The target was a bacterial YbjN domain-containing protein.

Target sequence: MSEKKQTDIELIISYLKHLNIDDQETQKAPNIWVVRQNDADIYIIVAGGFVILQSKIMDVPKANTPTLYRKILELNDNIQESLGAAFGVNKNNEVILKMLRPTKTLSLNDFTYYLTSIAYVADKQIKALKTRFAS

Starting nanobody, numbered sequentially along the chain: QVQLVESGGGLVQAGGSLRLSCAASGFTFPPKRTYWYRQAPGKEREWVAAIDWIGGRTRYADSVKGRFTISRDNAKNTVYLQMNSLKPEDTAVYYCNVEVAPSPDLTENYWGQGTQVTVSA

In silico complex, binder last:
């Protein structure tokens, strides 16, 4: 493990402790933590001088997929709904919400804001998108 | 439009219990933490308790530690204040205040209209 990756891991551990989040209980791998907020699981991943925050929103349903994809694009266009994160569809046909930030300039205030923002958007859209598109 | 509605106040005898609720809606920014404050007649508003939205850290004023418990039901977007072993000096209007983050470096605070708690001897 590189010195930078280990330094970034220790940075995230320090921030989770300041937020009263148990860094050992949430840690799923040396560089990965999962924080649950309501229905959302927020993955925190350190890699390559970045932190990645991501959450699975839902499985892509069997029907209404063009309408879902249109809605996702509209959410991405609306900064108040996405708060700097991006919705996408991964290779497993899952709707994923994701944000990537450099660790070099990542303050506790920034980390707190980004974690809170993605958790808020994910929790909101898990409820909203599943209600509208999961039949 | 952010709206905060407190409820659960009333008249109770000393030694009794009440549970206050603060239901919040209409936020356009992520919440950071929720506070309970109280204001007795002729006194300045004083802080009582706080709970963080992420991490759930709780904090209490010394005058209420061990008697009051703040908790959150994020699914209902509601914060509670469980008040046990109530004393006449707890008589006050209780206010919730929600702190939100429009950006990493900014905060905004929203106040409810308050709920009266009266503790008789």
């Amino acid at each position: 493990m590189s010195e930078k990756k280990q330094t970034d891991i220790e940075l995230i551990i320090s921030y989770l402790k300041h937020l009263n989040i148990d860094d050992q209980e949430t840690q799923k791998a040396p560089n990965i933590w999962v924080v649950r907020q309501n229905d959302a699981d927020i993955y925190i991943i350190v890699a390559g001088g970045f932190v990645i925050l991501q959450s699975k929103i839902m499985d892509v349903p069997k029907a209404n997929t063009p309408t879902l994809y249109r809605k996702i694009l509209e959410l991405n266009d609306n900064i108040q709904e996405s708060l700097g994160a991006a919705f996408g569809v991964n290779k497993n046909n899952e709707v994923i919400l994701k944000m990537l930030r450099p660790t070099k300039t990542l303050s506790l205030n920034d980390f707190t804001y980004y974690l809170t923002s993605i958790a808020y958007v994910a929790d909101k859209q898990i409820k909203a998108l599943k209600t509208r598109f999961a039949s | 439009q952010v709206q905060l509605v407190e409820s659960g106040g009333g008249l109770v005898q000393a030694g009794g219990s009440l549970r206050l609720s603060c239901a919040a809606s209409g936020f356009t920014f992520p919440p950071k933490r929720t506070y309970w404050y109280r204001q007795a007649p002729g006194k300045e508003r004083e802080w009582v308790a706080a709970i963080d939205w992420i991490g759930g850290r709780t904090r209490y004023a010394d005058s209420v530690k061990g008697r009051f418990t703040i908790s959150r039901d994020n699914a209902k977007n509601t914060v509670y204040l469980q008040m046990n072993s109530l004393k006449p000096e707890d008589t006050a209007v209780y206010y919730c205040n929600v702190e939100v983050a429009p950006s990493p470096d900014l905060t905004e605070n929203y106040w409810g209209q308050g709920t009266q708690v009266t503790v008789s001897a």

All structures and binding effects here were predicted from computer-built interfaces, and none was measured.

In round 1, putting R57L, P102L and P104E into the binder lowered its predicted affinity. L57 lost the arginine's hydrogen bond to the backbone of target H18 and only grazed N20, while L102, like the proline, hardly reached target Y113. E104 packed more widely and hydrogen-bonded to target Y114, but brought its negative charge near target D110. Repulsion and the lost bond were both plausible costs.

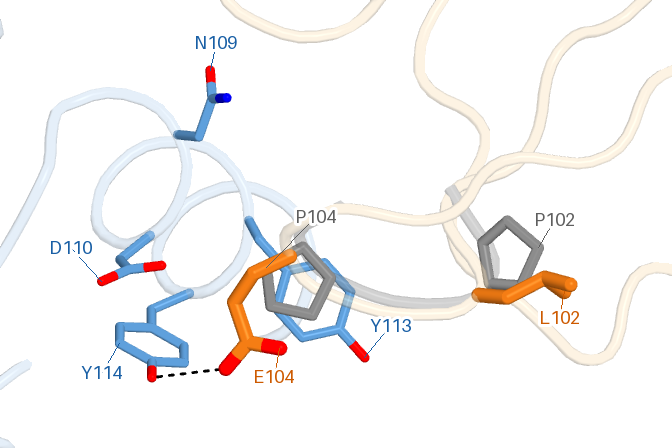
P104E and P102L near target D110, Y113 and Y114, with old side chains gray, new ones orange and target residues blue. Each close-up shows one of several predicted models, with close polar atoms joined by dashes; the text follows the consensus of the predictions, so the two can differ.

According to the prediction for round 2, the G55N variant bound worse than the running best, still the starting design. The glycine's backbone bond to target N20 gave way to a bond with the L19 backbone and packing on I21. Binder N74 gained a bond to target N38, but binder I54 left target T116 and binder R57 lost its bond to target H18. Adding a side chain may have displaced CDR2.

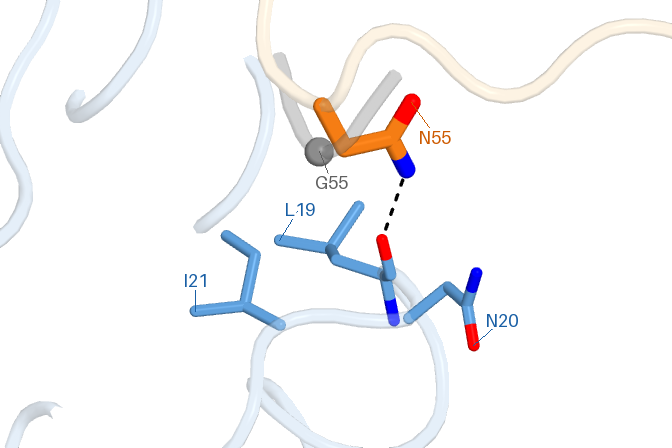
G55N beside target L19, N20 and I21.

The round 3 variant, with T28I, P31I and G56A, was predicted to bind less tightly than the running best. Position 28 still only brushed target Q80, and I31 gave up the proline's packing on target Y120. A56 packed on target N20 and made a backbone bond with L19, yet binder G55 and R57 lost their hydrogen bonds. New bonds from binder K32 and P104 to target N109 apparently did not compensate.

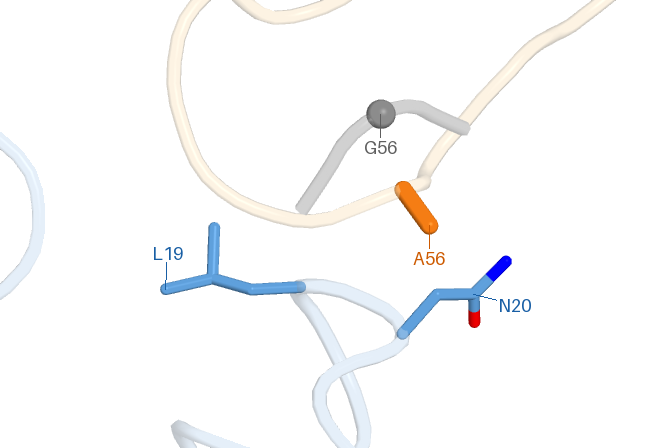
G56A beside target L19 and N20.

Applied to the running best in round 4, I54F, G55D and G56N strongly disfavored predicted binding. The variant could not be placed reliably on the target, so its contacts were unknown. Previously, binder I54 had packed against target Q37, L115 and T116. A larger ring there, or the loss of two flexible glycines, could have spoiled the fit of CDR2.

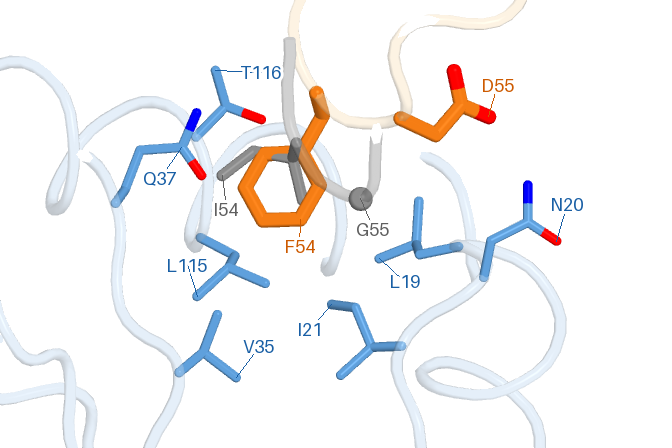
I54F and G55D with target N20, Q37, L115 and T116.

A quick pass on F29Y, A101Y and S103G in round 5 suggested that they helped predicted binding. Y29 packed on target Q80, which the phenylalanine had only skimmed. Y101 kept the alanine's contact with target Y113 and extended to T116, plausibly covering more of that helix, while position 103 stayed peripheral. Binder N74 gained a bond to target N38, although binder D105 now lay near the like-charged target D110. No single substitution could be credited, and all three entered the running best.

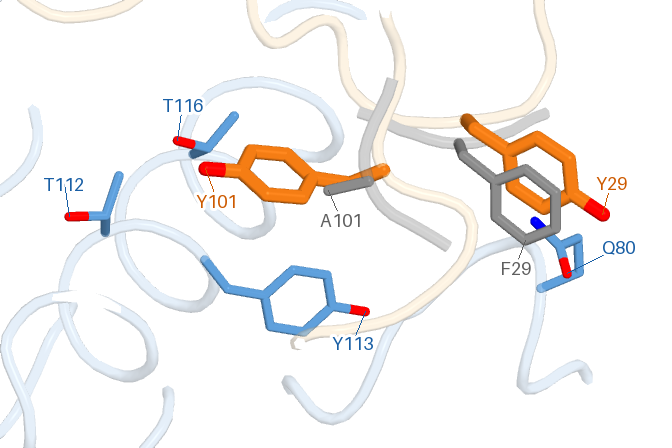
A101Y and F29Y with target Q80, Y113 and T116.

Bearing W53L in round 6, the binder was predicted to bind far less strongly. The tryptophan had made a backbone hydrogen bond with target Q37 and packed against Q37, T116, A119 and Y120. Leucine retained only the Q37 packing. Binder I54 also lost target L115, and binder N74 its bond to target N38. Hydrophobicity alone seemed insufficient, since spanning this site probably took the broad indole ring.

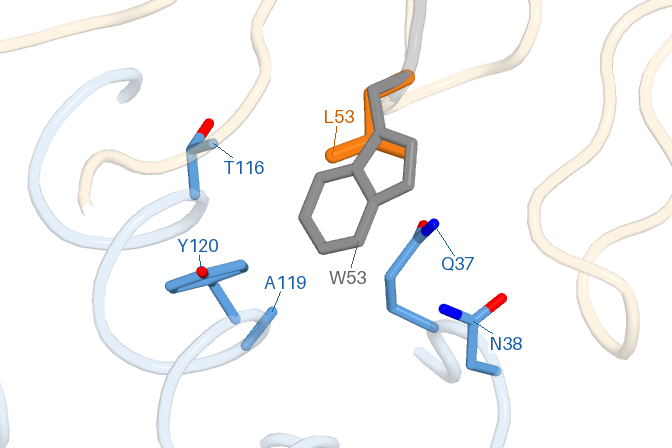
W53L among target Q37, T116, A119 and Y120.

When Y29G, Y101R and G103F went into the binder in round 7, predicted affinity fell. G29 had no side chain to lay against target Q80. R101 kept target Y113 and hydrogen-bonded to N109 but lost T116, and F103 added little. The lost packing seemingly outweighed both a new backbone bond from binder P102 to target Y113 and the removal of binder D105 from the vicinity of target D110.

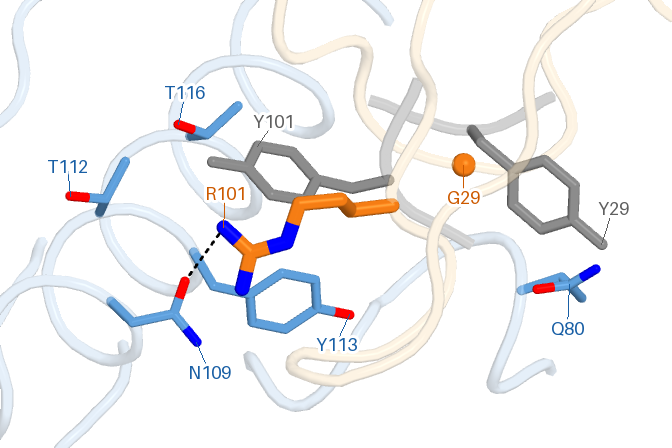
Y101R and Y29G with target Q80, N109, Y113 and T116.

In round 8, the prediction had the P102L variant binding better than the running best, and it was carried forward. Neither residue made a lasting contact with the target, so the contacts did not explain the gain. Releasing proline's backbone constraint may have let CDR3 settle more comfortably. The same substitution had been in round 1, where its companions or the different background could have masked a benefit.

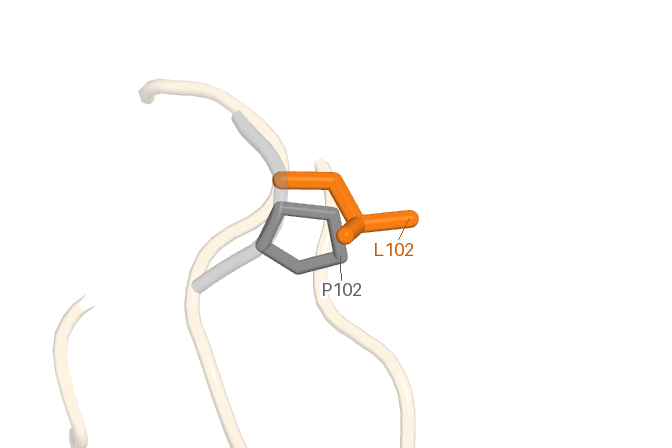
P102L, with no target residue near enough to be drawn.

Taken alone in round 9, Y101L was expected to bind about as tightly as the running best, which stayed unchanged. Leucine packed on target Y113 and T116 just as tyrosine had, suggesting that neither the ring nor its hydroxyl was essential. Binder I54 exchanged target L115 for L19, and binder P104 picked up target N109 and D110, with no evident net benefit.

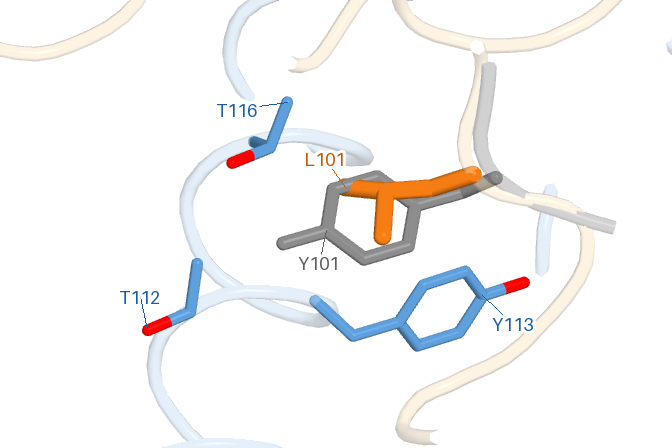
Y101L against target T112, Y113 and T116.

Applied together in round 10, Y29L, P31R and R57V disfavored binding in the model. L29 left target Q80 and made a backbone bond with Y120, and binder T28 switched its backbone bond the same way. R31 lost the proline's packing on target Y120, while V57 preserved the contact with target N20. The shifted CDR1 seemed the likelier cause, although the substitutions were not separated.

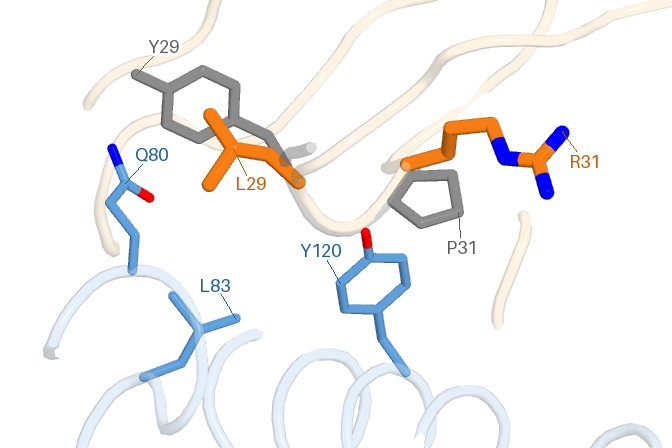
Y29L and P31R with target Q80, L83 and Y120.

Round 11 was a quick pass on T28I, Y29V and W53Q, which seemed to hurt predicted binding severely. I28 packed on target Q80 in place of the backbone bond, and V29 no longer reached Q80. Q53 only grazed target Q37 and T116, while binder P30 lost target T116 and binder R57 lost target N20. Given round 6, removing the tryptophan probably accounted for much of the drop.

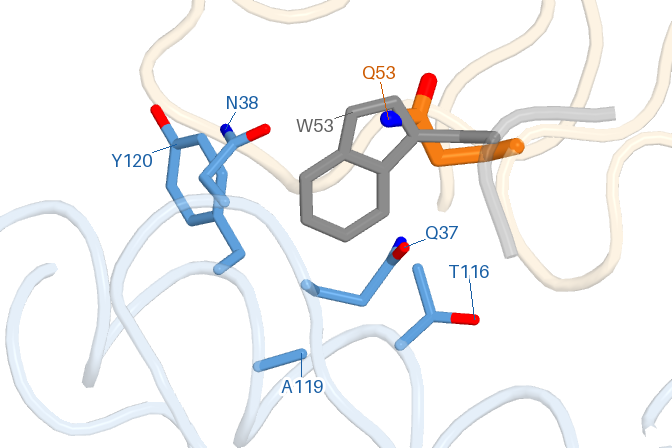
W53Q among target Q37, T116, A119 and Y120.

With Y101I in round 12, the binder was computed to bind less strongly. Isoleucine still packed on target Y113 and T116, so the contacts offered no explanation. Because leucine had been tolerated, shape was a likelier cause than size: isoleucine branches next to the backbone, which may have suited this loop poorly.

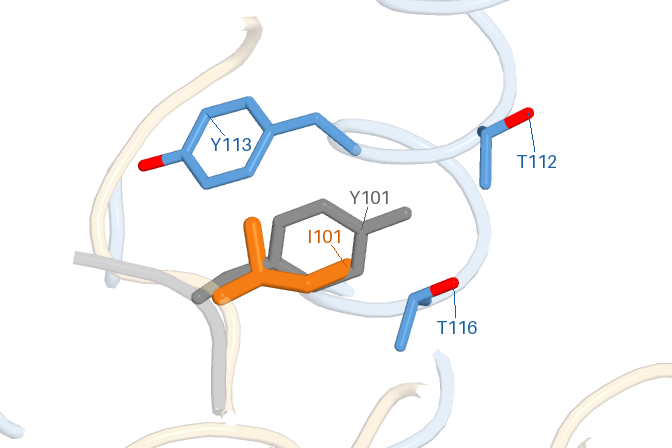
Y101I against target T112, Y113 and T116.

Putting T28I, G56S and Y101M into the binder in round 13 reduced its modelled affinity. I28 lost the backbone bond to target Q80, S56 had no stable contact, and neighboring binder G55 lost its bond to target N20. M101 added target T112 to the Y113 and T116 contacts, but that wider packing apparently could not offset the changes in the other loops.

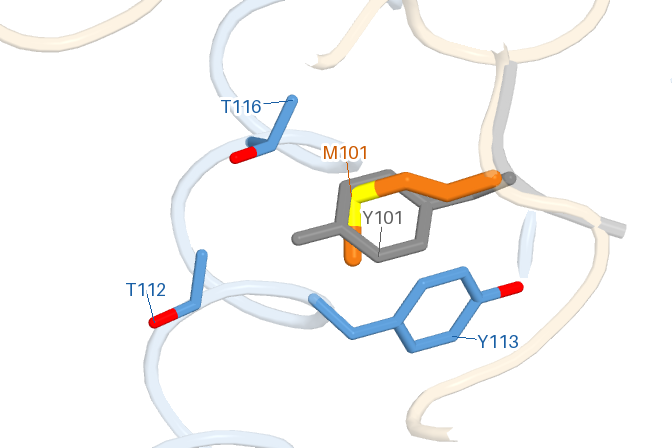
Y101M against target T112, Y113 and T116.

According to the round 14 prediction, the variant with P31T, W53K and D105T bound far worse than the running best. T31 lost target Y120, K53 scarcely touched target Q37, and binder R57 and N74 came away from target N20 and N38. T105 removed the like-charge pairing with target D110, but any benefit was hidden. A slender, charged lysine was presumably a poor replacement for the tryptophan's flat surface.

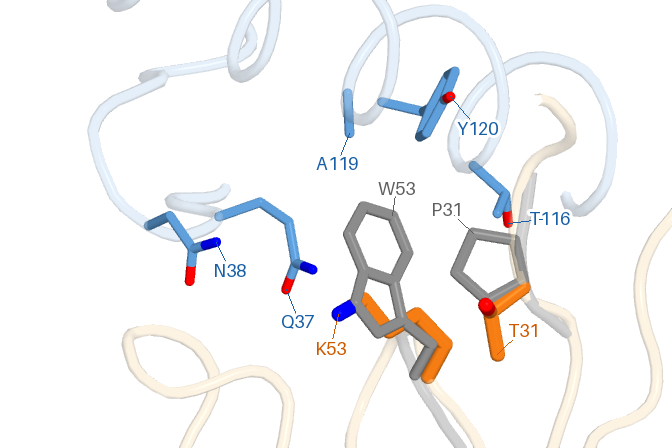
W53K and P31T with target Q37, T116, A119 and Y120.

On its own in round 15, F27M was predicted to bind about as tightly as the running best, and it was not kept. The hydrogen bond to target Y120 survived. That bond used the binder's backbone, which probably explained why another large hydrophobic side chain served equally well.

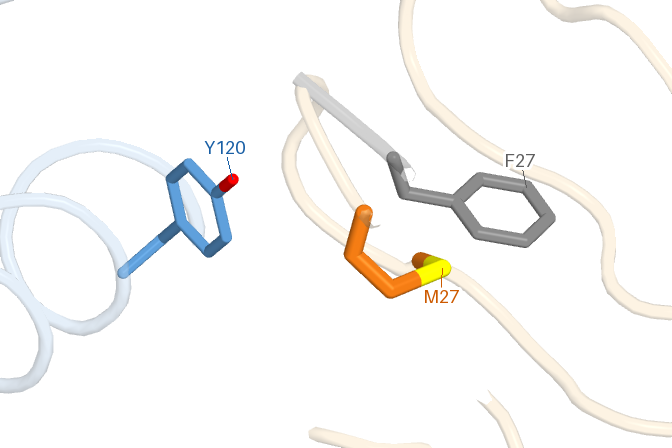
F27M beside target Y120.

Applied to the running best in round 16, Y29N, P30W and I54H heavily disfavored computed binding, and no dependable pose emerged. Binder P30 had nestled against target L83, T116, S117 and Y120, where tryptophan may have been too bulky. The variant also put more polar residues in place of Y29 and I54, which had both packed on the target, so the cause remained unresolved.

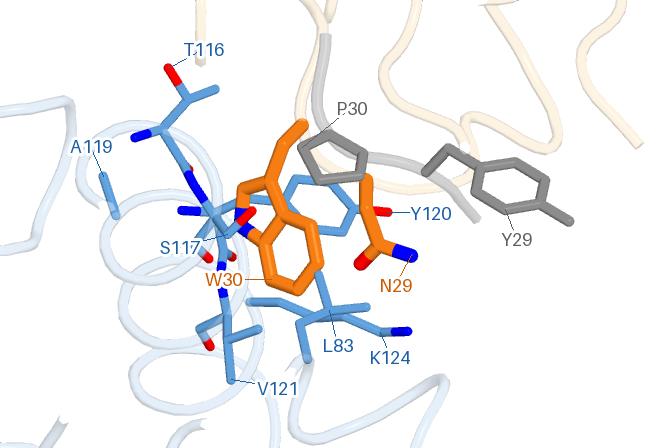
P30W and Y29N laid onto the earlier design's pose, near target L83, T116, S117 and Y120.

A quick pass on T28H in round 17 indicated that it was about neutral for predicted binding, and it was not adopted. Histidine kept the bond to target Q80 which, being made through the binder's backbone, did not appear to require threonine.

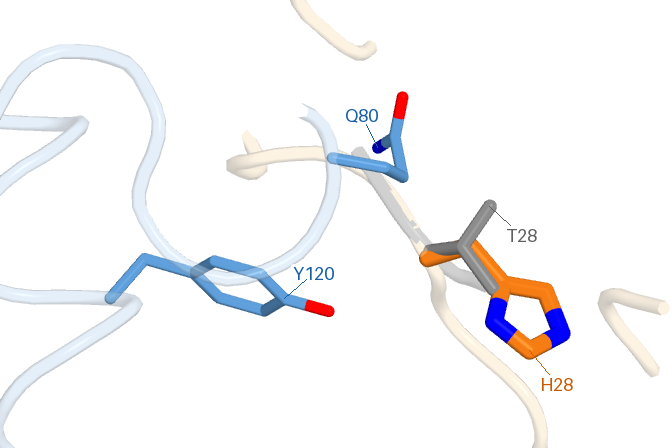
T28H near target Q80 and Y120.

The best design overall came from round 8 and carried F29Y, A101Y, P102L and S103G. It had a confidently modelled interface and was predicted to bind far better than the start.

Final sequence: QVQLVESGGGLVQAGGSLRLSCAASGFTYPPKRTYWYRQAPGKEREWVAAIDWIGGRTRYADSVKGRFTISRDNAKNTVYLQMNSLKPEDTAVYYCNVEVYLGPDLTENYWGQGTQVTVSA

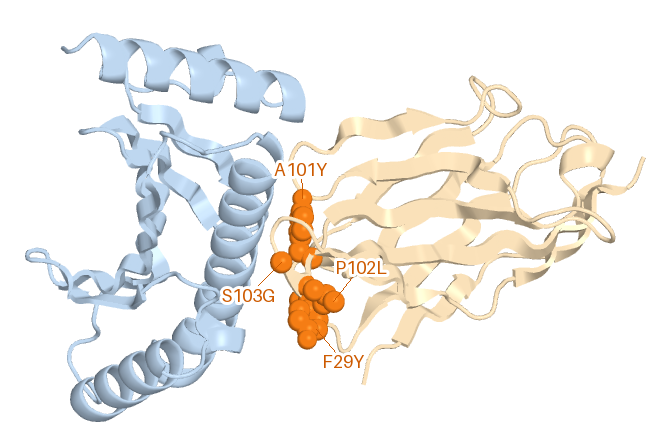
The whole final complex, with the target pale blue, the binder pale orange and side chains that differ from the start as orange spheres.

The predictions favored a binder that covered the target's helical face from Y113 to Y120 and reached Q37, Q80 and N20 around it. The clearest preference was for tryptophan at binder position 53, spanning target Q37, T116, A119 and Y120. The best design also kept compact prolines at 30 and 31 against target Y120, hydrophobic I54 against target L115, and glycine at 55 for the backbone bond to target N20. Tyrosine at binder 29 packed on target Q80, tyrosine or leucine at 101 suited target Y113 and T116, and leucine beat proline at 102 without a steady contact. Binder positions 27 and 28 bonded through their backbones and tolerated methionine and histidine, respectively.

The predictions argued against replacing binder W53, or using asparagine at 55 or isoleucine at 101. Less certainly, because these changes came only in combinations, they discouraged bulk at binder 30, replacing P31, I54 or G56, and adding negative charge near target D110.